Mutating a nanobody against NAD(P)H dehydrogenase (quinone)

The target is a eukaryotic NAD(P)H dehydrogenase (quinone), an enzyme that reduces quinones. The site is a largely hydrophobic surface of helix and adjoining loops, and the binder is a nanobody of 114 residues.

Target sequence: MTVKIYILFYSTYGHTYKLALQQQKGVNSVEGVESILYQVPETLPPEILEKIHAPPKPDVPTLEVQQLPDADGFIFGFPTRYGTMPAQFKAFWDGTGGLWAKGSLVGKPATMFTSTASQGGGQETTILTSLSNFVHHGMIYVPPGYAFGAPMYRLDEAITL

Starting nanobody: QVQLQESGGGLVQAGGSLRLSCAASGSISRILGMGWYRQAPGKQREFVAISQIDRNFYAGSVKGRFTISRDNAKNTVYLQMNSLEPEDTAVYYCNVTTLLARYWGQGTQVTVSA

Predicted starting complex, target first:
Amino acid sequence: MTVKIYILFYSTYGHTYKLALQQQKGVNSVEGVESILYQVPETLPPEILEKIHAPPKPDVPTLEVQQLPDADGFIFGFPTRYGTMPAQFKAFWDGTGGLWAKGSLVGKPATMFTSTASQGGGQETTILTSLSNFVHHGMIYVPPGYAFGAPMYRLDEAITL
Amino acid sequence: QVQLQESGGGLVQAGGSLRLSCAASGSISRILGMGWYRQAPGKQREFVAISQIDRNFYAGSVKGRFTISRDNAKNTVYLQMNSLEPEDTAVYYCNVTTLLARYWGQGTQVTVSA
Repeated sequence: MTVKIYILFYSTYGHTYKLALQQQKGVNSVEGVESILYQVPETLPPEILEKIHAPPKPDVPTLEVQQLPDADGFIFGFPTRYGTMPAQFKAFWDGTGGLWAKGSLVGKPATMFTSTASQGGGQETTILTSLSNFVHHGMIYVPPGYAFGAPMYRLDEAITL
Repeated sequence: QVQLQESGGGLVQAGGSLRLSCAASGSISRILGMGWYRQAPGKQREFVAISQIDRNFYAGSVKGRFTISRDNAKNTVYLQMNSLEPEDTAVYYCNVTTLLARYWGQGTQVTVSA
């Protein structure tokens, strides 16, 4: 039985997308585990994306909230925005009320990665503020791990293999 | 480093009750969650119950029968296990999660006889 991990990200300029690809390589190297890469829907109008010089979205399927229960575990990725997740990712979470009411995600392991290019970062604050979405859904937070100096998500204790 | 000590396991007949305890000691600042997992022989470890920040959640198989609670002053988590069934037989592991790490106890055996 193969464990299925969804890697769900938002990326404005491609940096978080590149990190998501590295997470996927790490997950796919584990026997009996596979990952599927998804992105959340964009919320900015096209004219705003043009003004900020955002590149085209990666060629990655968009995940609908109703698909979340199909995964055994999750890796969520997004840039840091003022010490919190970007609006696009929170909008995705805002759509999950039906799953919350049914407890559809209870007991599923979840972790996150975030990036910042700026000094002063906010990575810890972003993780802490984003955890509330996991906790209120009953998901199990799994801290990220490191292997030989590289960030690596480890789900071994939270994901039954 | 965080050290975890489970207690309260044992042998009980079906329909009975047990209360598990797990005390965390050491460098235990920023505990985000405390919970219970179990592992039956030849099976993978599975989620039982967790108390994260201010929410409690249960696996479907134990909901209504098991109750998790915490004593934050003692850094101790409890699992009250009522209406026990033979399929609840397993080693029960305490888990503590901080921002950067997860810690596991050595486990306590629960055996439920028919």

Numbering runs sequentially along each chain, without an antibody scheme. All structures and binding outcomes here are computed, not measured. Each variant mutates the best nanobody so far, called the incumbent, and is compared with it.

At the outset, the nanobody's CDR2 lies against the target from Val135 to Tyr141, while CDR3 reaches from Glu124 and Leu128 across to Pro143. Framework residues Tyr37 and Phe47 meet the target's Ile140.

For Phe57Val with Thr98Phe, the model expects binding to fall sharply. Phe57 in CDR2 spreads its ring over the target's Val106 and the stretch from Val135 to Gly138, whereas Thr98 in CDR3 only grazes the target. The variant has no reliable pose, so its contacts are unknown. Valine probably covers too little of the patch, though the added bulk at 98 may also matter.

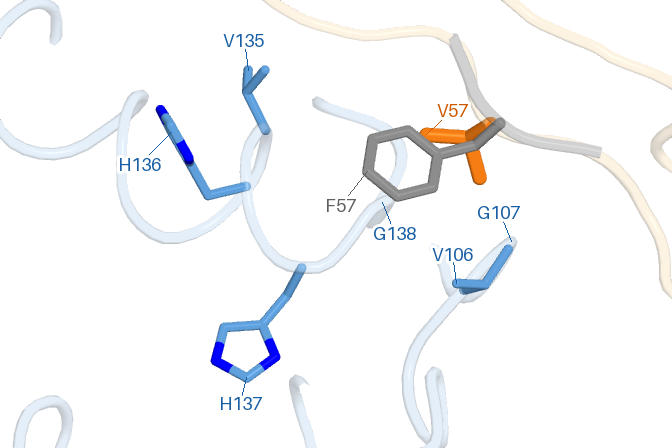
Phe57Val on the earlier design's pose near target Val106 and Val135 to Gly138, with the old side chain gray, the new one orange and target residues blue. Only one of the repeated predictions is pictured each time, with dashes for its possible hydrogen bonds; a bond that most other predictions lack is treated as absent in the text.

Once Gln52Met and Thr97Tyr are introduced, the nanobody is predicted to become a much weaker binder. Gln52 in CDR2 hydrogen-bonds to the target backbone at Met139 and Tyr141, and Thr97 in CDR3 rests against the target's Tyr141 and Pro143. No dependable complex emerges. Methionine lacks glutamine's polar amide, and tyrosine may be too large for the space at 97.

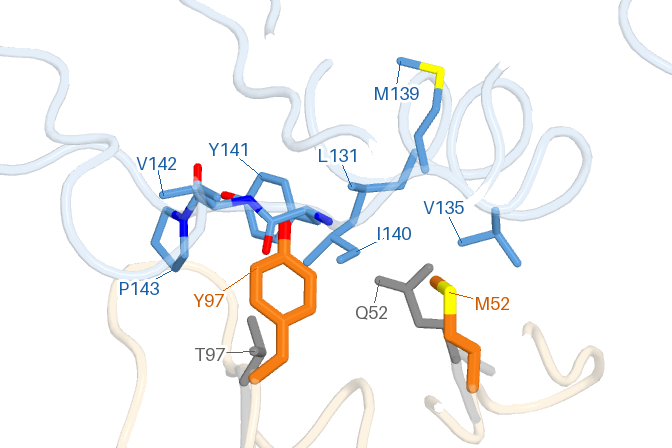
Thr97Tyr and Gln52Met on the earlier design's pose, near target Val135, Met139, Tyr141 and Pro143.

In this model, Ile53Ser, Leu99Asn and Arg102Met appear to leave the nanobody far worse at binding. Ile53 in CDR2 touches the target's Val135. In CDR3, Leu99 lies against target Glu124, Ile127 and Leu128, and Arg102 against Val142 and Pro143. The variant cannot be placed with confidence. Making two hydrophobic contact residues polar plausibly costs packing, but the three effects cannot be separated.

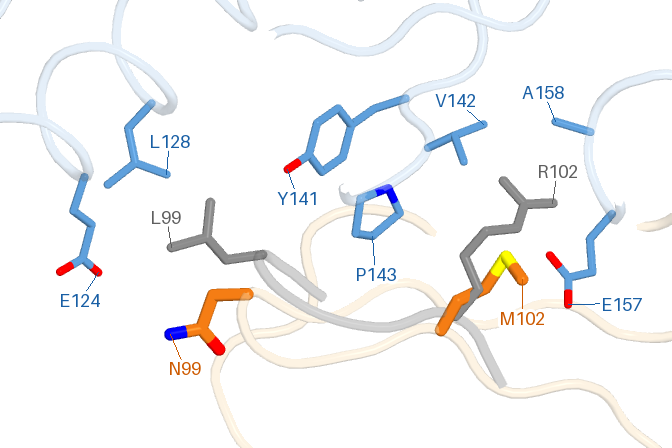
Leu99Asn and Arg102Met on the earlier design's pose, near target Glu124, Leu128, Val142 and Pro143.

Arg30Ile with Gln52Leu renders the nanobody much less sticky in the prediction. Arg30 in CDR1 has no persistent target contact at this stage, and the variant's pose is uncertain. Leucine, like methionine, cannot form side-chain hydrogen bonds like glutamine's, which suggests that position 52 needs a polar group.

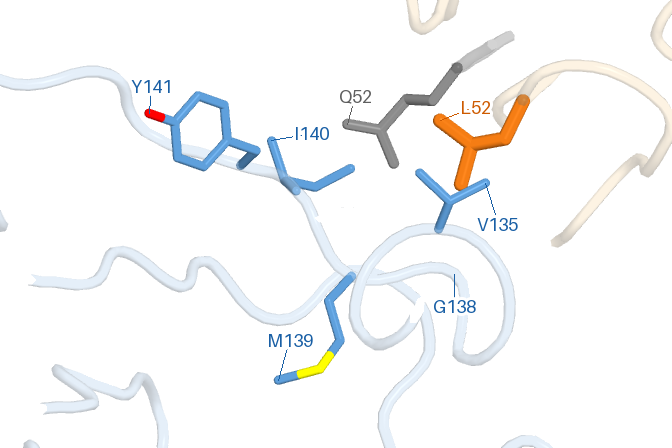
Gln52Leu near target Val135, Met139 and Tyr141.

Assessed together, Leu32Ile and Ala101Pro fall far below the incumbent in predicted binding. Leu32 in CDR1 leans on the target's Tyr141, while Ala101 in CDR3 only brushes its Pro143. No trustworthy pose results. Proline restricts the backbone and could distort CDR3, although this pair alone does not show which mutation is responsible.

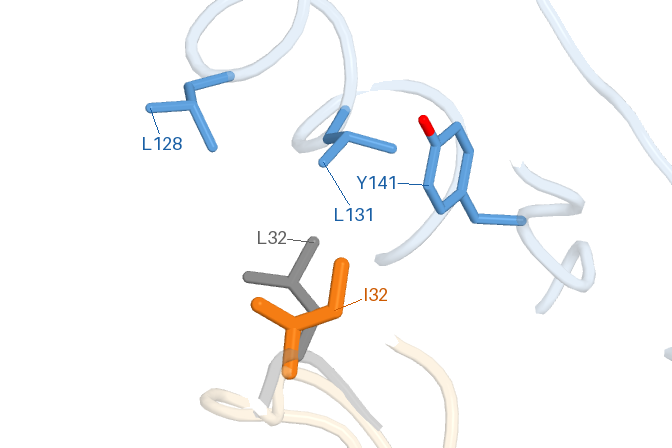
Leu32Ile on the earlier design's pose, near target Leu128, Leu131 and Tyr141.

Consider next Gln52Tyr with Thr97Ser. The pair helps predicted binding, and the variant becomes the incumbent. Tyr52 retains both the contact with the target's Val135 and the hydrogen bonds to the backbone of Met139 and Tyr141. Tyrosine may suit this spot because it presents a ring to the hydrophobic surface and a hydroxyl to the backbone. The smaller Ser97 leaves the target's Pro143 and only skims Tyr141. Elsewhere, the nanobody's Phe47 gains target Val106, while its Arg55 loses Val135. Both mutations are carried forward.

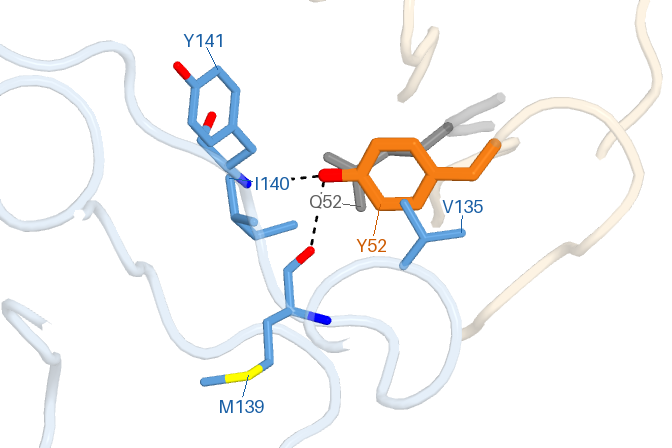
Gln52Tyr near target Val135, Met139, Ile140 and Tyr141.

For Tyr58Trp with Leu100Phe, the model expects binding to hold about level. Either ring at 58 in CDR2 makes only glancing contact with the target's Val106. In CDR3, Leu100 grazes the target's Pro143, whereas Phe100 settles against Glu124. The new contact brings no evident net benefit, and neither mutation is kept.

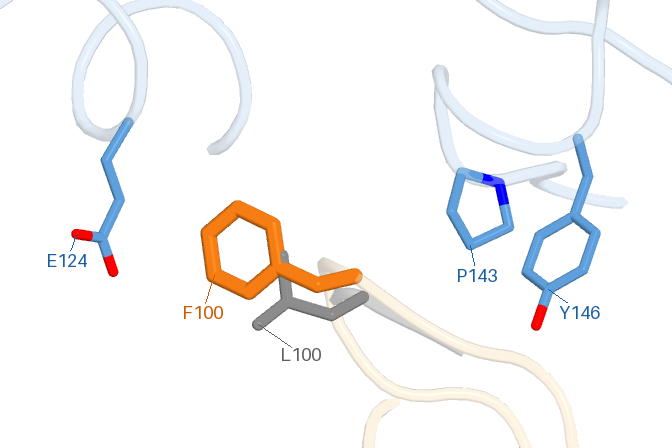
Leu100Phe near target Glu124, Pro143 and Tyr146.

Once Arg55Ser and Leu99Gly are introduced, the modelled nanobody becomes a far weaker binder. Arg55 in CDR2 lies against the target's His136 and hydrogen-bonds to it. Leu99 contacts target Glu124, Leu128 and Tyr141, with a backbone hydrogen bond to the last. The variant finds no reliable pose. Serine probably cannot reach His136, and glycine both removes the packing side chain and may loosen the loop.

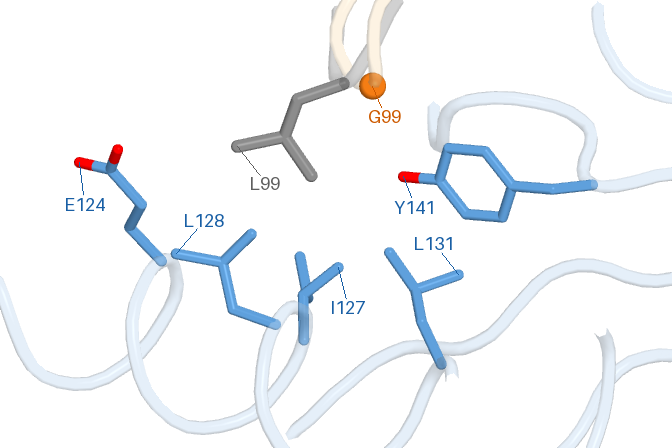
Leu99Gly on the earlier design's pose, near target Glu124, Leu128 and Tyr141.

In this model, Asn56Ser with Arg102Gln appears to leave the nanobody worse at binding. Position 56 in CDR2 has no lasting target contact before or after, and Gln102 meets the target's Pro143 just as Arg102 does. The contacts do not explain the decline. Arginine's length or charge may matter, as may an effect of Asn56 on loop shape.

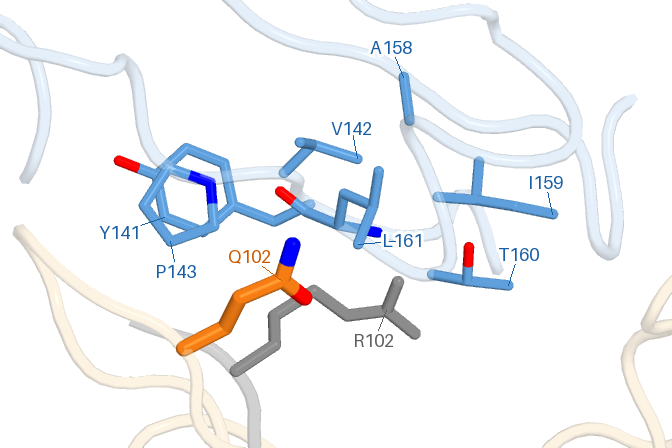
Arg102Gln near target Tyr141, Val142, Pro143 and Leu161.

Phe57Leu with Arg102Gly renders the nanobody far less sticky, according to the calculation. No convincing pose is found. Leucine is hydrophobic but lacks the flat face that Phe57 lays over the target's Val106 and Val135 to Gly138, and glycine has no side chain to set against the target's Pro143. Either loss could account for the result.

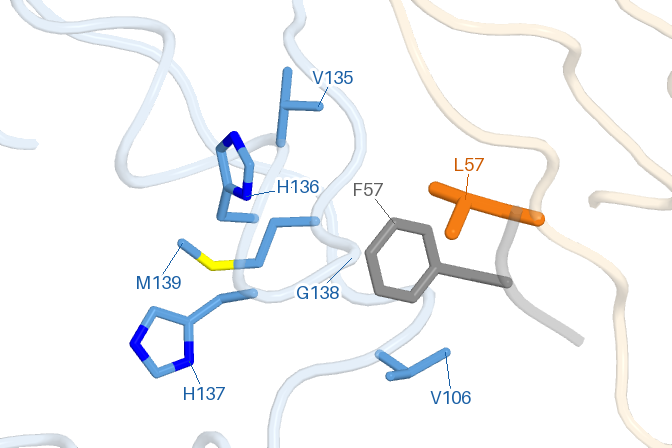
Phe57Leu near target Val106 and Val135 to Gly138.

Assessed as a pair, Arg55Ala and Ala101Pro underperform the incumbent by a wide computed margin. The pose is again unresolved. Alanine cannot reproduce the hydrogen bond from Arg55 to the target's His136, and proline replaces a residue that scarcely meets the target. A short side chain at 55 and proline at 101 have each now appeared in two poor variants, so both remain suspect.

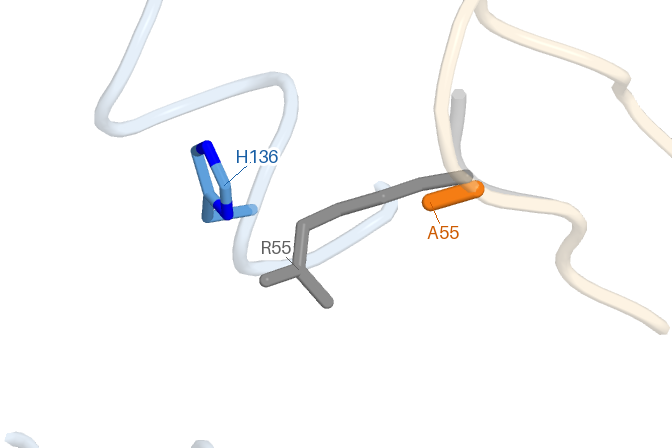
Arg55Ala beside target His136.

Take next Arg55His, Ser97Thr and Leu100Phe. Together they help predicted binding, and all three pass into a new incumbent. His55 gives up the hydrogen bond to the target's His136 but packs against both His136 and Val135, so that bond appears dispensable when a compact ring covers the spot. Thr97, the original residue, recovers its contacts with target Tyr141 and Pro143, presumably through its extra methyl group. Phe100 only brushes target Glu124, Pro143 and Tyr146. Since it brought no net gain alongside Tyr58Trp, positions 55 and 97 are the likelier sources of improvement, though neither is isolated.

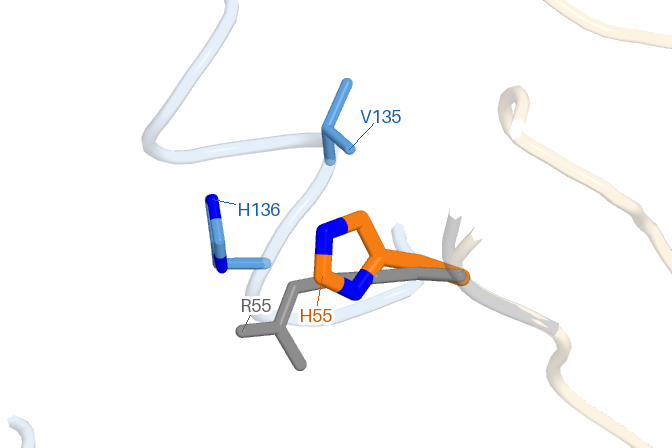
Arg55His near target Val135 and His136.

For Tyr52Phe, Thr98Tyr and Leu99Ile, the model expects binding to fall steeply. Phe52 contacts the target's Leu131, Val135 and Tyr141 but, lacking the hydroxyl, loses the hydrogen bonds to the target backbone. Tyr98 remains as peripheral as Thr98. Ile99 keeps the backbone bond to target Tyr141 and the contact with Leu128, and adds Glu124 and Ile127.

The whole nanobody also shifts. Its Ile53 and Phe100 gain target Leu131 and Ile127, respectively, while its Phe47, Ile50 and His55 lose Gly107, Ile140 and His136. New hydrophobic contacts therefore do not guarantee a better prediction. One reading, consistent with the methionine and leucine variants, is that the hydrogen bonds from position 52 hold the nanobody in register.

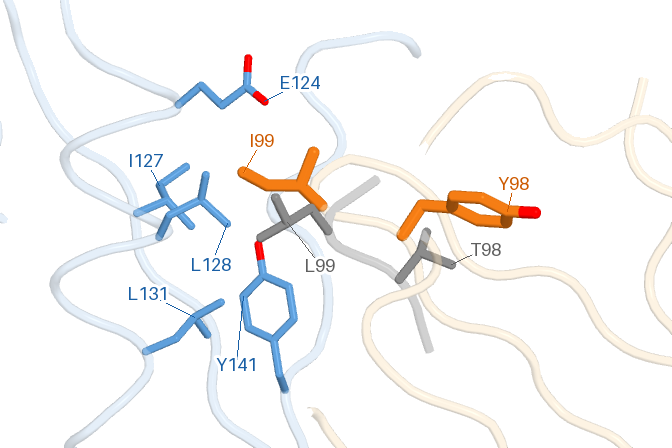
Leu99Ile and Thr98Tyr near target Glu124, Ile127, Leu128 and Tyr141.

Once Phe57Pro and Leu99Gly are introduced, the nanobody is expected to become a much weaker binder. The variant has no credible pose. It gives up the ring over the target's Val135 to Gly138 and the side chain against its Leu128. Proline may also bend CDR2, and glycine may make CDR3 more mobile.

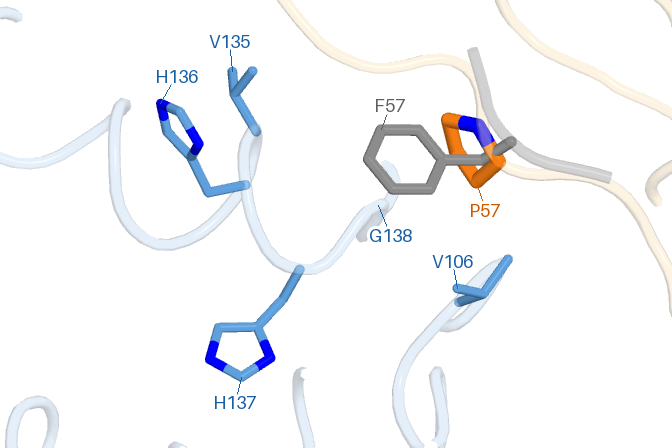
Phe57Pro on the earlier design's pose, near target Val106 and Val135 to Gly138.

In this model, Leu32Ile with Gly33Ala appears to leave the nanobody better at binding, and the pair is carried forward in a new incumbent. The side chain at 32 moves from the target's Tyr141 to Leu131, a natural aliphatic partner for isoleucine. Ala33 has no steady target contact, just as Gly33 has none, but it may stiffen CDR1. The framework's Tyr37 also picks up target Ile140. Isoleucine at 32 is thus acceptable in this setting, which points toward Ala101Pro as the trouble in its earlier pairing.

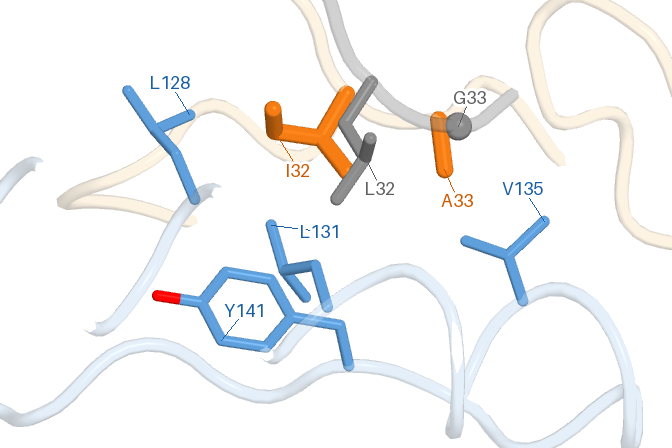
Leu32Ile and Gly33Ala near target Leu128, Leu131, Val135 and Tyr141.

Phe57Val with Phe100Tyr renders the modelled nanobody less sticky. This time the variant has a pose to inspect. Phe57 covers the target's Val106, Val135, His137 and Gly138, but Val57 reaches only Gly138. Tyr100 hydrogen-bonds to target Glu124, where Phe100 simply packs. The nanobody's Ile32 gains target Tyr141 and its His55 bonds to the Val135 backbone, while its Tyr37 loses Ile140 and its Arg102 loses a bond to the Tyr141 backbone. The new hydrogen bonds seem not to make up for the missing ring.

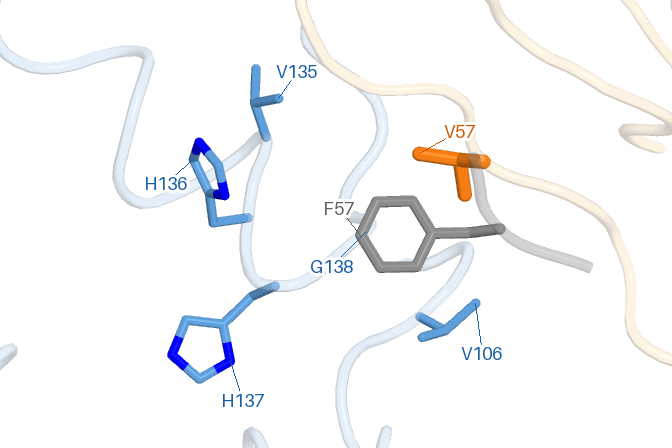
Phe57Val near target Val106 and Val135 to Gly138.

Assessed together, His55Tyr and Thr98Ile are predicted to underperform the incumbent greatly. No secure pose is obtained. Tyrosine may be too bulky where His55 fits against the target's Val135 and His136. Thr98 hardly touches the target, yet every variant that enlarges it fares badly, so it may instead support the shape of CDR3.

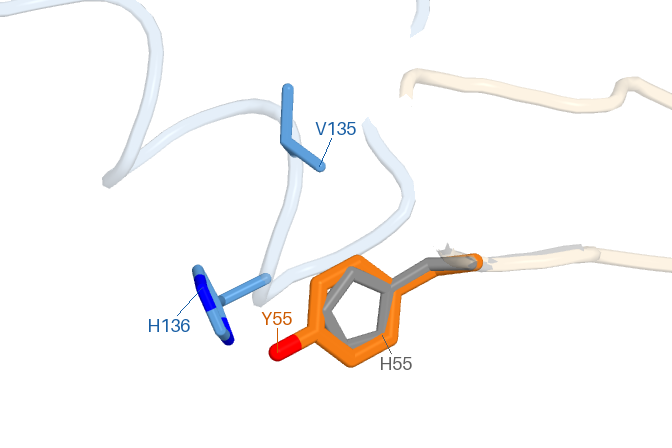
His55Tyr on the earlier design's pose, near target Val135 and His136.

The best design overall carries Leu32Ile, Gly33Ala, Gln52Tyr, Arg55His and Leu100Phe, with threonine restored at 97. Its predicted binding is far better than that of the starting nanobody, and its interface is modelled with confidence. In this complex, the nanobody's Arg30 forms a salt bridge with target Glu124, and its Tyr37 and Trp104 reach target Leu161.

Final nanobody: QVQLQESGGGLVQAGGSLRLSCAASGSISRIIAMGWYRQAPGKQREFVAISYIDHNFYAGSVKGRFTISRDNAKNTVYLQMNSLEPEDTAVYYCNVTTLFARYWGQGTQVTVSA

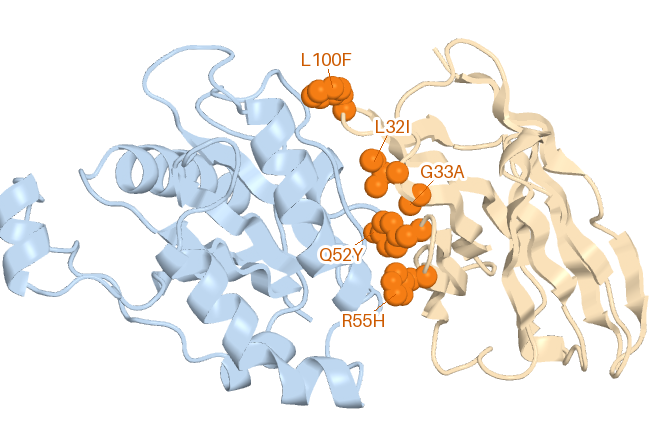
The whole final complex, with the target pale blue, the binder pale orange and side chains that differ from the start as orange spheres.

For this target, the predictions favor a binder that combines hydrophobic packing with hydrogen bonds to the exposed backbone at Met139 and Tyr141. In CDR2, they favor tyrosine at 52 to make those bonds, phenylalanine at 57 to cover the target's Val106 and Val135 to Gly138, and histidine at 55 against its Val135 and His136. In CDR3, they favor threonine at 97 beside target Tyr141 and Pro143, leucine at 99 against Leu128, and arginine at 102 against Pro143, while 100 accepts leucine or phenylalanine. In CDR1, isoleucine at 32 with alanine at 33 suits the approach to target Leu131, and hydrophobic framework residues cover the target's Ile140.

The predictions disfavor a side chain without a hydrogen-bonding group at 52, loss of the ring at 57, very short residues or tyrosine at 55, and glycine or asparagine at 99. They also disfavor extra bulk at 97 or 98, proline at 101 and replacement of Arg102. Because every variant combines mutations, these preferences are inferences, firmest at positions such as 52 and 57, where several replacements and the modelled contacts agree.